The target was N-acetylglutamate synthase, or possibly one domain of it.

Target sequence: MSIYDGKTFRSASNTANGEVGSETLFHYHQDGNIVWAEYSGGSIVRGTLIAVVTGEDNSLDMRYHHVNVEGELMTGRCKSRPEVLEDGRLRMHETWKWTSGDESEGESIIEQVKKEE

Starting minibinder: SNNLNPSENRRELREILRILRQVMQAVREGDRERVIELLEQLAERAGRYEANKKLGLAFKRILRAVRRGSATAEEVMKSLEKTEANIERRLQ

Computed backbone of the complex, before any changes:
Amino acid sequence: MSIYDGKTFRSASNTANGEVGSETLFHYHQDGNIVWAEYSGGSIVRGTLIAVVTGEDNSLDMRYHHVNVEGELMTGRCKSRPEVLEDGRLRMHETWKWTSGDESEGESIIEQVKKEE
Amino acid sequence: SNNLNPSENRRELREILRILRQVMQAVREGDRERVIELLEQLAERAGRYEANKKLGLAFKRILRAVRRGSATAEEVMKSLEKTEANIERRLQ
Repeated sequence: MSIYDGKTFRSASNTANGEVGSETLFHYHQDGNIVWAEYSGGSIVRGTLIAVVTGEDNSLDMRYHHVNVEGELMTGRCKSRPEVLEDGRLRMHETWKWTSGDESEGESIIEQVKKEE
Repeated sequence: SNNLNPSENRRELREILRILRQVMQAVREGDRERVIELLEQLAERAGRYEANKKLGLAFKRILRAVRRGSATAEEVMKSLEKTEANIERRLQ
């Protein structure tokens, strides 16, 4: 049940109304059904998220907040569903919604960073 | 004065939708300068009236991503498609 612990993810795609981009890295931690992460890079100065595991497939129900490079405090919610890639890395399919600002919705994909060989 | 009656708002939403579809076409054509110009028009037009202020903010957010070069054409199109669907639901 600790499939997220110690894993680093990078953004692979995001709808244009999001702020997470290709330079954003996420450092995940897990204790039982509780998952949390720190993220930064690109337009994000400092961000954190916390989530609970919500199903046998290790899907996550998540809340996040960050400060962006414009100094704005952004908040949102996200549902994240894992896919195991052929090489064993995780890809997360995310549907999110801002709970601040324009309150728009979006979609993103983040992928576990591939180890250099 | 910044309020619209329901009939006026439907006319505004239809005009916003018309321009939004021109943005989508400009994205398909790779015409970045046109995309920026039309998004600026959309943000200003939607921002005139309280009923559409959140829509104006959504256009400003997309515009920011295009100006920065931080989103691909596919990512911009997907956001525009979600916005289009939202407006269409409001017009039903």

All structures and binding outcomes here were computed, and none was measured.

The first round swapped the binder's Arg68 to Gln, in helix 3, where the arginine formed a salt bridge with the target's Glu70. Versus the starting design, the variant was predicted to bind about equally well. Gln68 made no lasting contact, suggesting that the bridge was dispensable. The starting sequence remained the working design.

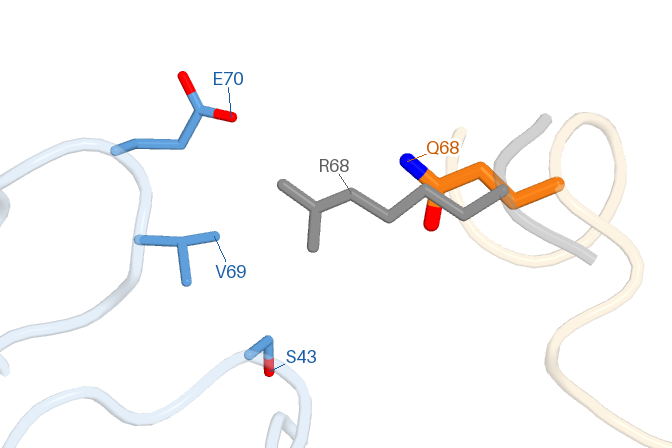
Arg68 to Gln near target Ser43, Val69 and Glu70, with the old side chain gray, the new one orange and target residues blue. Here and below, any dashes link polar atoms that lie close in one sampled model; some don't hold up in repeat predictions, and the text doesn't count them.

Next came Leu57 to Ser, at a helix 3 position that rested against the target's Asp102. The variant seemed, in the prediction, to bind less strongly than the working design, and Leu57 stayed. No reliable pose emerged, but a small polar serine may have given up useful packing or helix stability.

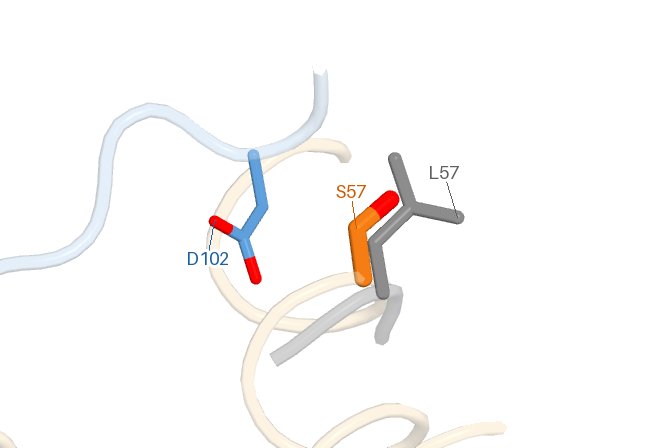
Leu57 to Ser beside target Asp102.

Round three changed the neighboring Ala58, which also touched target Asp102, to Tyr. Predicted affinity was similar, and the swap was not kept. The ring reached target Asn17, Asp102 and Ser104, and binder Ile62 and Arg68 gained contacts, but binder Ala65, Glu75 and Ser79 lost theirs with target Ala16. Gains and losses may have cancelled out.

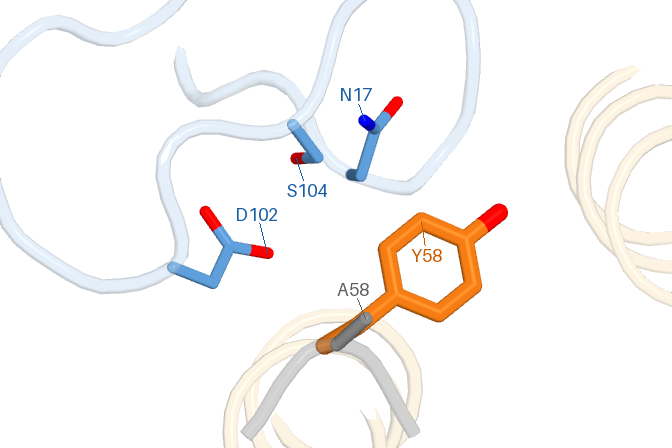
Ala58 to Tyr with target Asn17, Asp102 and Ser104.

Round four swapped Asn3 to His, in a binder loop with no regular contact with the target. Versus the working design, modelled binding was about the same. Histidine did not engage the target either, which probably explained the result, and Asn3 remained.

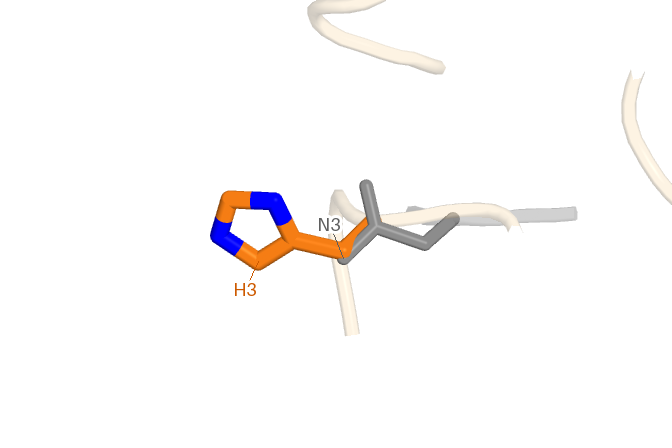
Asn3 to His, with no target residue close enough to show.

In helix 4, Lys78 to Asn replaced a residue that lay against target Thr15 and formed a salt bridge with Glu107. The prediction suggested weaker binding, so the lysine stayed. The variant could not be placed confidently, but a short, neutral asparagine would probably have lacked both the reach and the charge for those contacts.

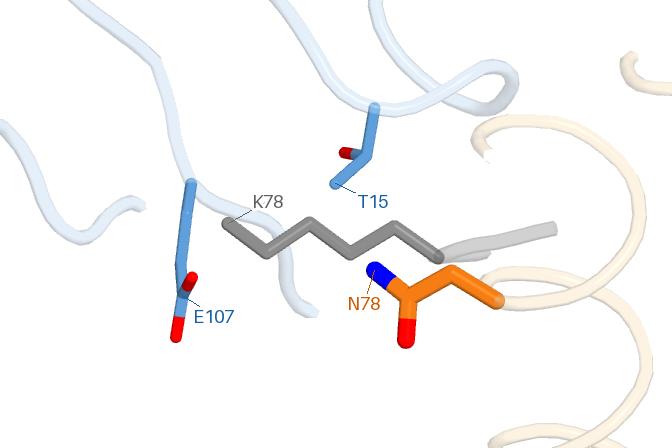
Lys78 to Asn with target Thr15 and Glu107.

Round six tried Arg68 to Glu, again replacing the binder's partner for target Glu70. Computed affinity was lower, and the swap was dropped. There was no trustworthy pose to inspect. Since neutral glutamine had been tolerated, repulsion from Glu70 was a likelier cause than the missing bridge.

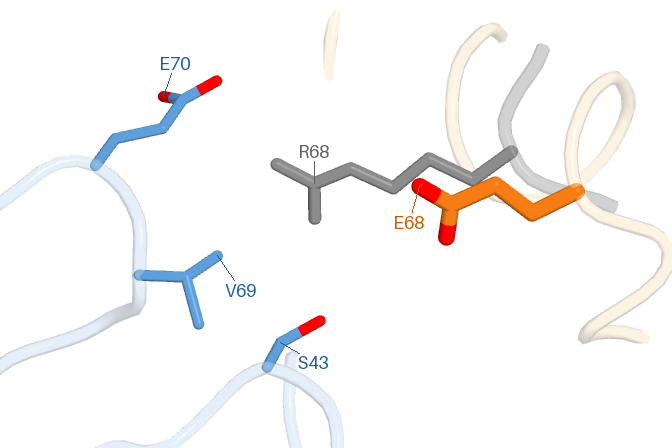
Arg68 to Glu near target Ser43, Val69 and Glu70.

Round seven changed Asn86 to Arg, at a helix 4 position that had no consistent hold on the target. Against the working design, this variant was predicted to bind far better, and it took over that role. Arg86 hydrogen-bonded to the backbone of target Asp102, while binder Lys82 gained packing against Glu105. Arginine's length probably let it reach this acidic loop, where its positive charge would also have been welcome.

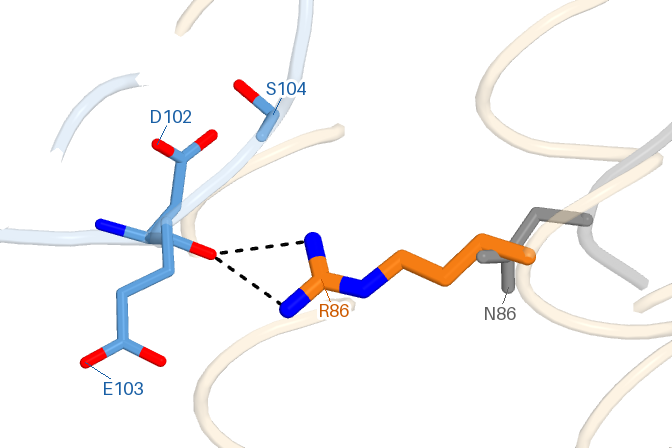
Asn86 to Arg with target Asp102, Glu103 and Ser104.

The next round paired Leu57 to Arg with Lys82 to Ser. The leucine touched target Asp102, while the helix 4 lysine lay along the target strand of Glu105, Gly106 and Glu107, forming a salt bridge with Glu107. The modelled variant appeared to bind far less strongly and was discarded. Its pose was uncertain. Serine was probably too short to cover the strand, though either swap could have caused the loss.

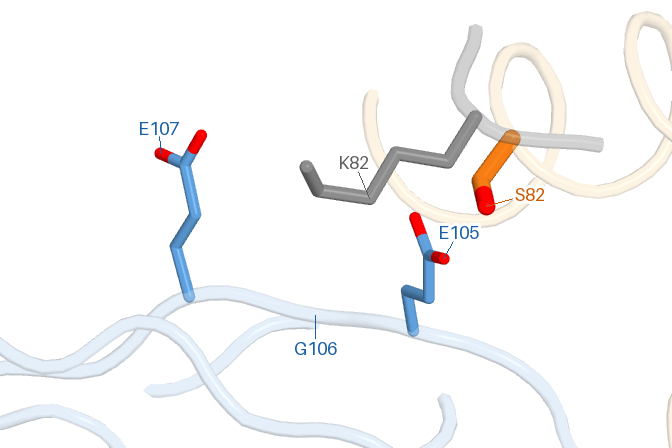
Lys82 to Ser with target Glu105, Gly106 and Glu107.

Round nine swapped Arg86 to Glu, replacing the side chain that hydrogen-bonded to target Asp102's backbone. Predicted affinity was far lower, and Arg86 stayed. No dependable pose was found, but glutamate could not have donated that hydrogen bond and was probably repelled by the acidic loop.

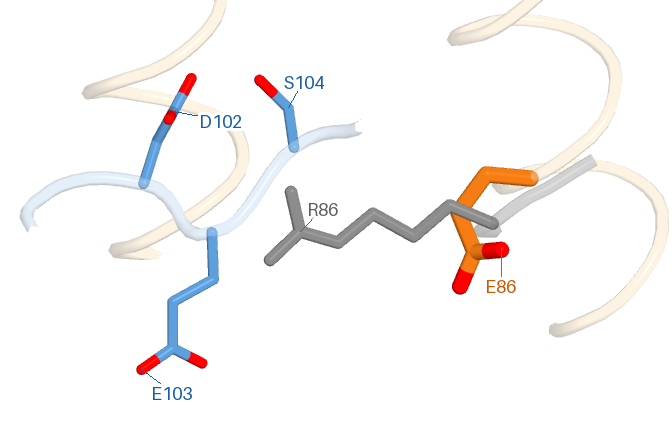
Arg86 to Glu with target Asp102, Glu103 and Ser104.

Round ten combined Arg61 to Gln with Glu75 to Tyr. In helix 3, Arg61 touched target Asn17 and formed a salt bridge with Glu19. In helix 4, Glu75 sat against target Asn14 and Thr15 and hydrogen-bonded to the backbones of Asn14 and Ala16. Versus the working design, the pair was predicted to bind far worse and was set aside. The complex could not be modelled with confidence. Losing the bridge, adding a bulky ring, or both might have been responsible.

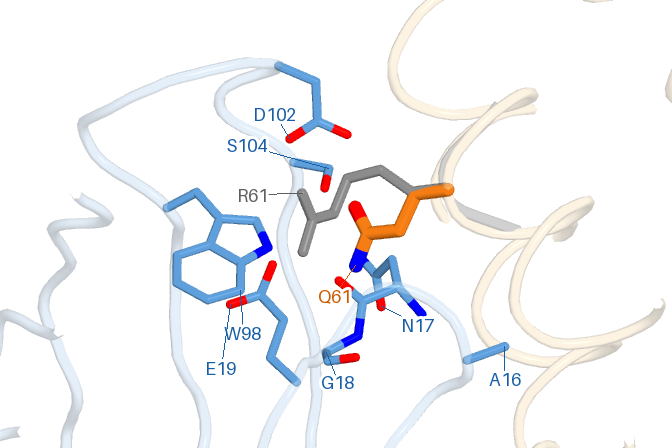
Arg61 to Gln, overlaid on the earlier design's pose, with target residues including Asn17, Glu19 and Trp98.

Then came Glu75 to Arg together with Val76 to Leu. Glu75 held the target's Asn14 to Ala16 stretch, and the adjacent valine touched Ala16. The calculation pointed to much weaker binding, so neither swap survived. With no clear pose, crowding by the larger side chains was only a guess, and their effects could not be separated.

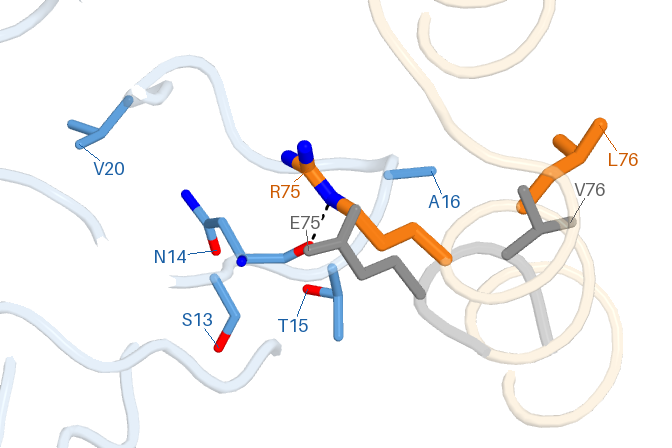
Glu75 to Arg and Val76 to Leu with target Ser13, Asn14, Thr15, Ala16 and Val20.

Round twelve changed Ala65 to Phe, where helix 3 met target Ala16. Computed affinity fell sharply, and the alanine was retained. The variant had no convincing pose, but a spot where alanine met alanine probably had little room for a phenyl ring.

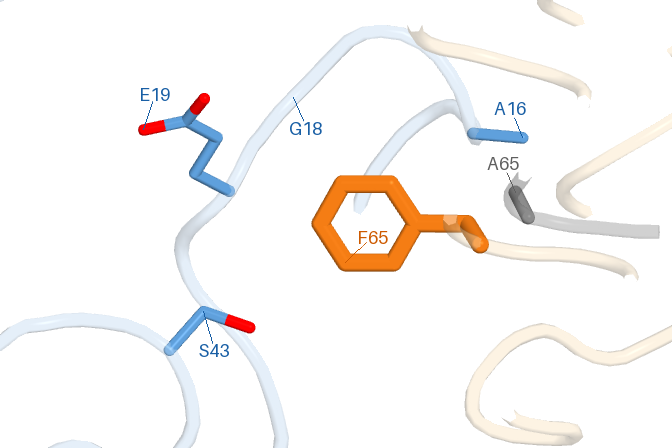
Ala65 to Phe with target Ala16, Gly18, Glu19 and Ser43.

Round thirteen tried Ala58 to Leu, revisiting the alanine beside target Asp102. Compared with the working design, it was predicted to bind better, and it was carried forward. Leu58 touched target Asn17, Asp102 and Ser104, and binder Ile62 and Ser79 also met Asn17, although Glu75 slipped off target Thr15 and Lys82 off Glu105. Leucine seemed to fill the same space as tyrosine had, without disturbing the contacts around target Ala16.

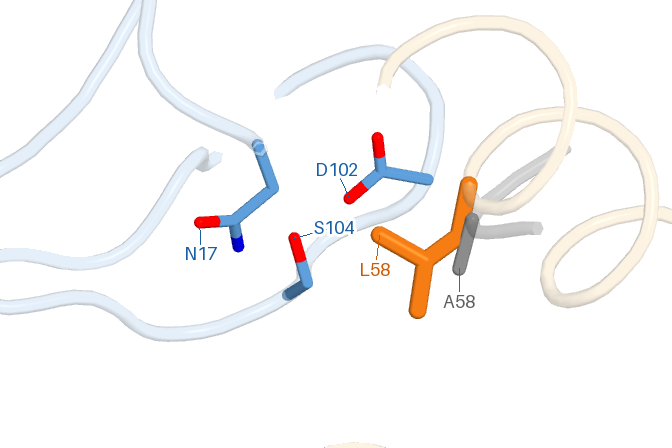
Ala58 to Leu with target Asn17, Asp102 and Ser104.

Further along helix 3, Arg64 to Lys replaced a residue that formed a salt bridge with target Glu72. In the model, the variant appeared to bind more strongly, and it became the working design. Lys64 paired with target Glu70 instead, while binder Ile62 lost touch with Asn17. The smaller side chain may simply have fitted more comfortably.

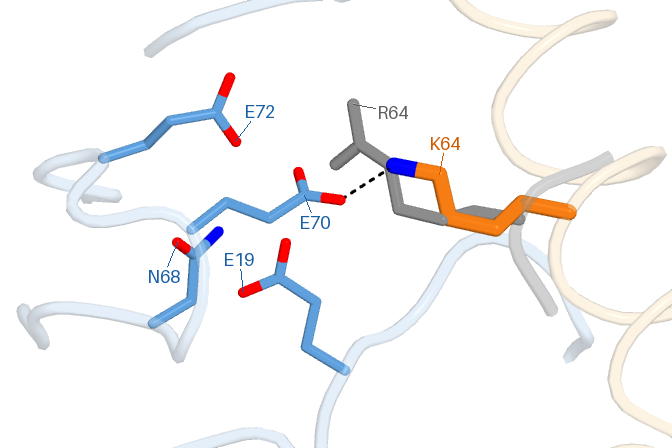
Arg64 to Lys with target Glu19, Asn68, Glu70 and Glu72.

Round fifteen swapped Glu75 to Asn. The glutamate leaned on target Asn14 and hydrogen-bonded to the backbones of Asn14 and Ala16. Predicted affinity was higher, and the swap was kept. Asn75 preserved those contacts, touched target Thr15 and added a hydrogen bond to Ser13. Binder Ser79 traded its packing against target Ala16 for hydrogen bonds to Ala16 and Asn17. A short, neutral amide probably suited this close polar network better.

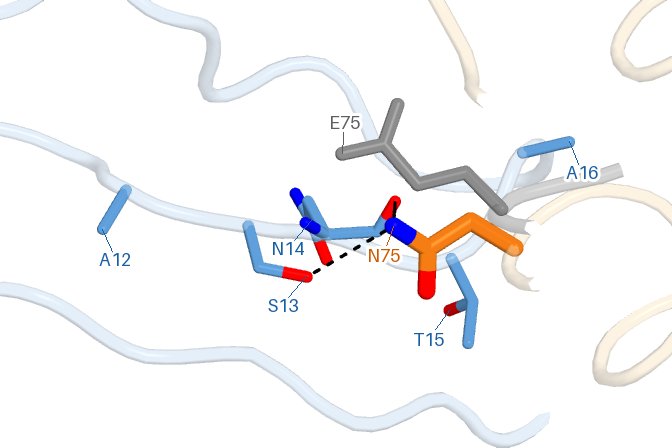
Glu75 to Asn with target Ala12, Ser13, Asn14, Thr15 and Ala16.

Next, Lys64 to Glu reversed the charge of the binder residue paired with target Glu70. Versus the working design, it was predicted to bind about as well, and Lys64 stayed. Glu64 had no stable contact with the target. The bridge therefore seemed to matter little, leaving lysine's earlier gain unexplained by the contacts.

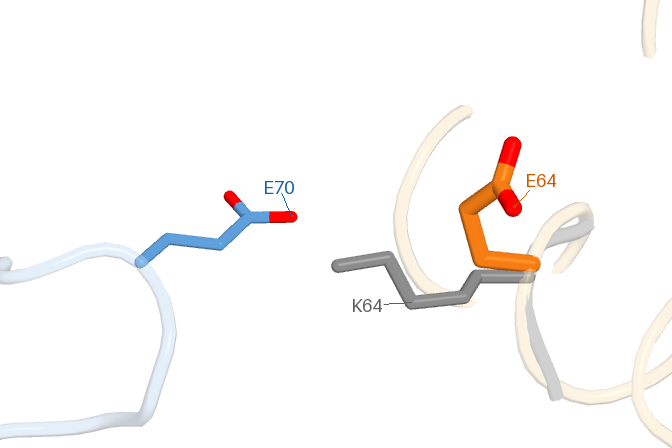
Lys64 to Glu near target Glu70.

Round seventeen combined Arg61 to Lys with Lys82 to Phe. By then Arg61 touched target Asn17 and formed salt bridges with Glu19 and Asp102, while Lys82 lay along target Glu105 through Glu107 and paired with Glu107. The prediction indicated stronger binding, and both swaps were adopted. Lys61 kept the Glu19 bridge and rested against Asn17 and Glu19, and Phe82 covered the same strand as before. Binder Arg89 gained a salt bridge with target Glu105, while Ser79 went from hydrogen bonding to packing against target Ala16 and Asn17. A flat ring may have suited the surface left open by Gly106, but neither swap could be credited alone.

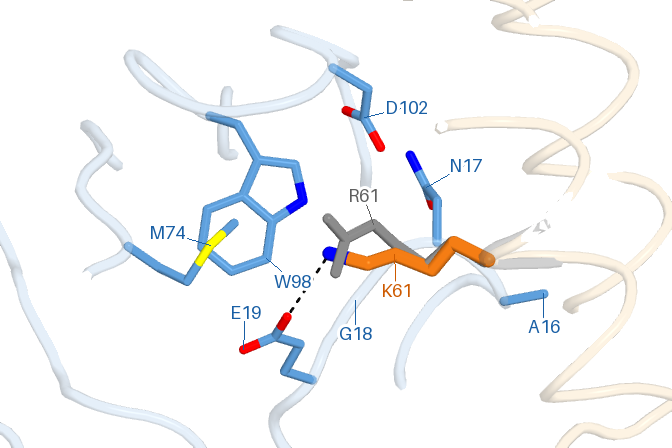
Arg61 to Lys with target residues including Asn17, Glu19, Trp98 and Asp102.

That variant was the best overall, predicted to bind far better than the start and with a confidently modelled interface. It carried Ala58 to Leu, Arg61 to Lys, Arg64 to Lys, Glu75 to Asn, Lys82 to Phe and Asn86 to Arg.

Final sequence: SNNLNPSENRRELREILRILRQVMQAVREGDRERVIELLEQLAERAGRYEANKKLGLLFKKILKAVRRGSATAENVMKSLEFTEARIERRLQ

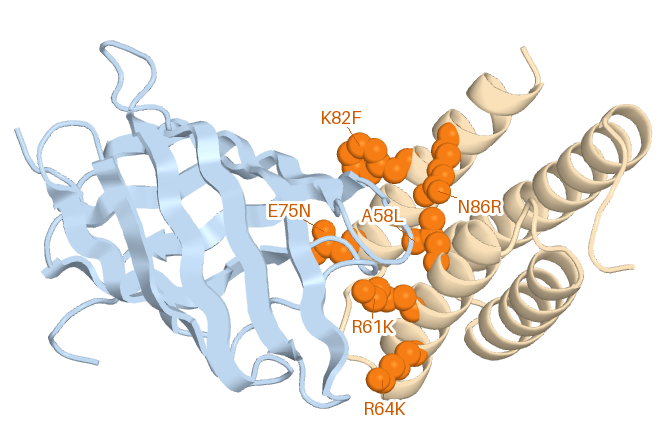
The final complex, with the target pale blue, the binder pale orange and side chains that differ from the start as orange spheres.

Against this acidic surface, the predictions favored long, positively charged side chains on binder helices 3 and 4. The clearest cases were Arg86, reaching target Asp102's backbone, and Lys78, paired with Glu107. Binder Lys54, Lys61 and Arg89 added bridges to target Glu103, Glu19 and Glu105, respectively. Fit counted as well: the models preferred leucine at 58 between target Asn17 and Asp102, a small alanine at 65 against Ala16, and a short hydrogen-bonding asparagine at 75 beside Ser13 and Asn14. Phenylalanine at 82 was favored together with Lys61, the only pairing tested.

The predictions argued against glutamate at binder positions 68 and 86, a bulky ring at 65, and short polar replacements for Leu57 or Lys78. They also gave little reason to chase every salt bridge, since those from positions 64 and 68 to target Glu70 could each be lost with little change in predicted binding.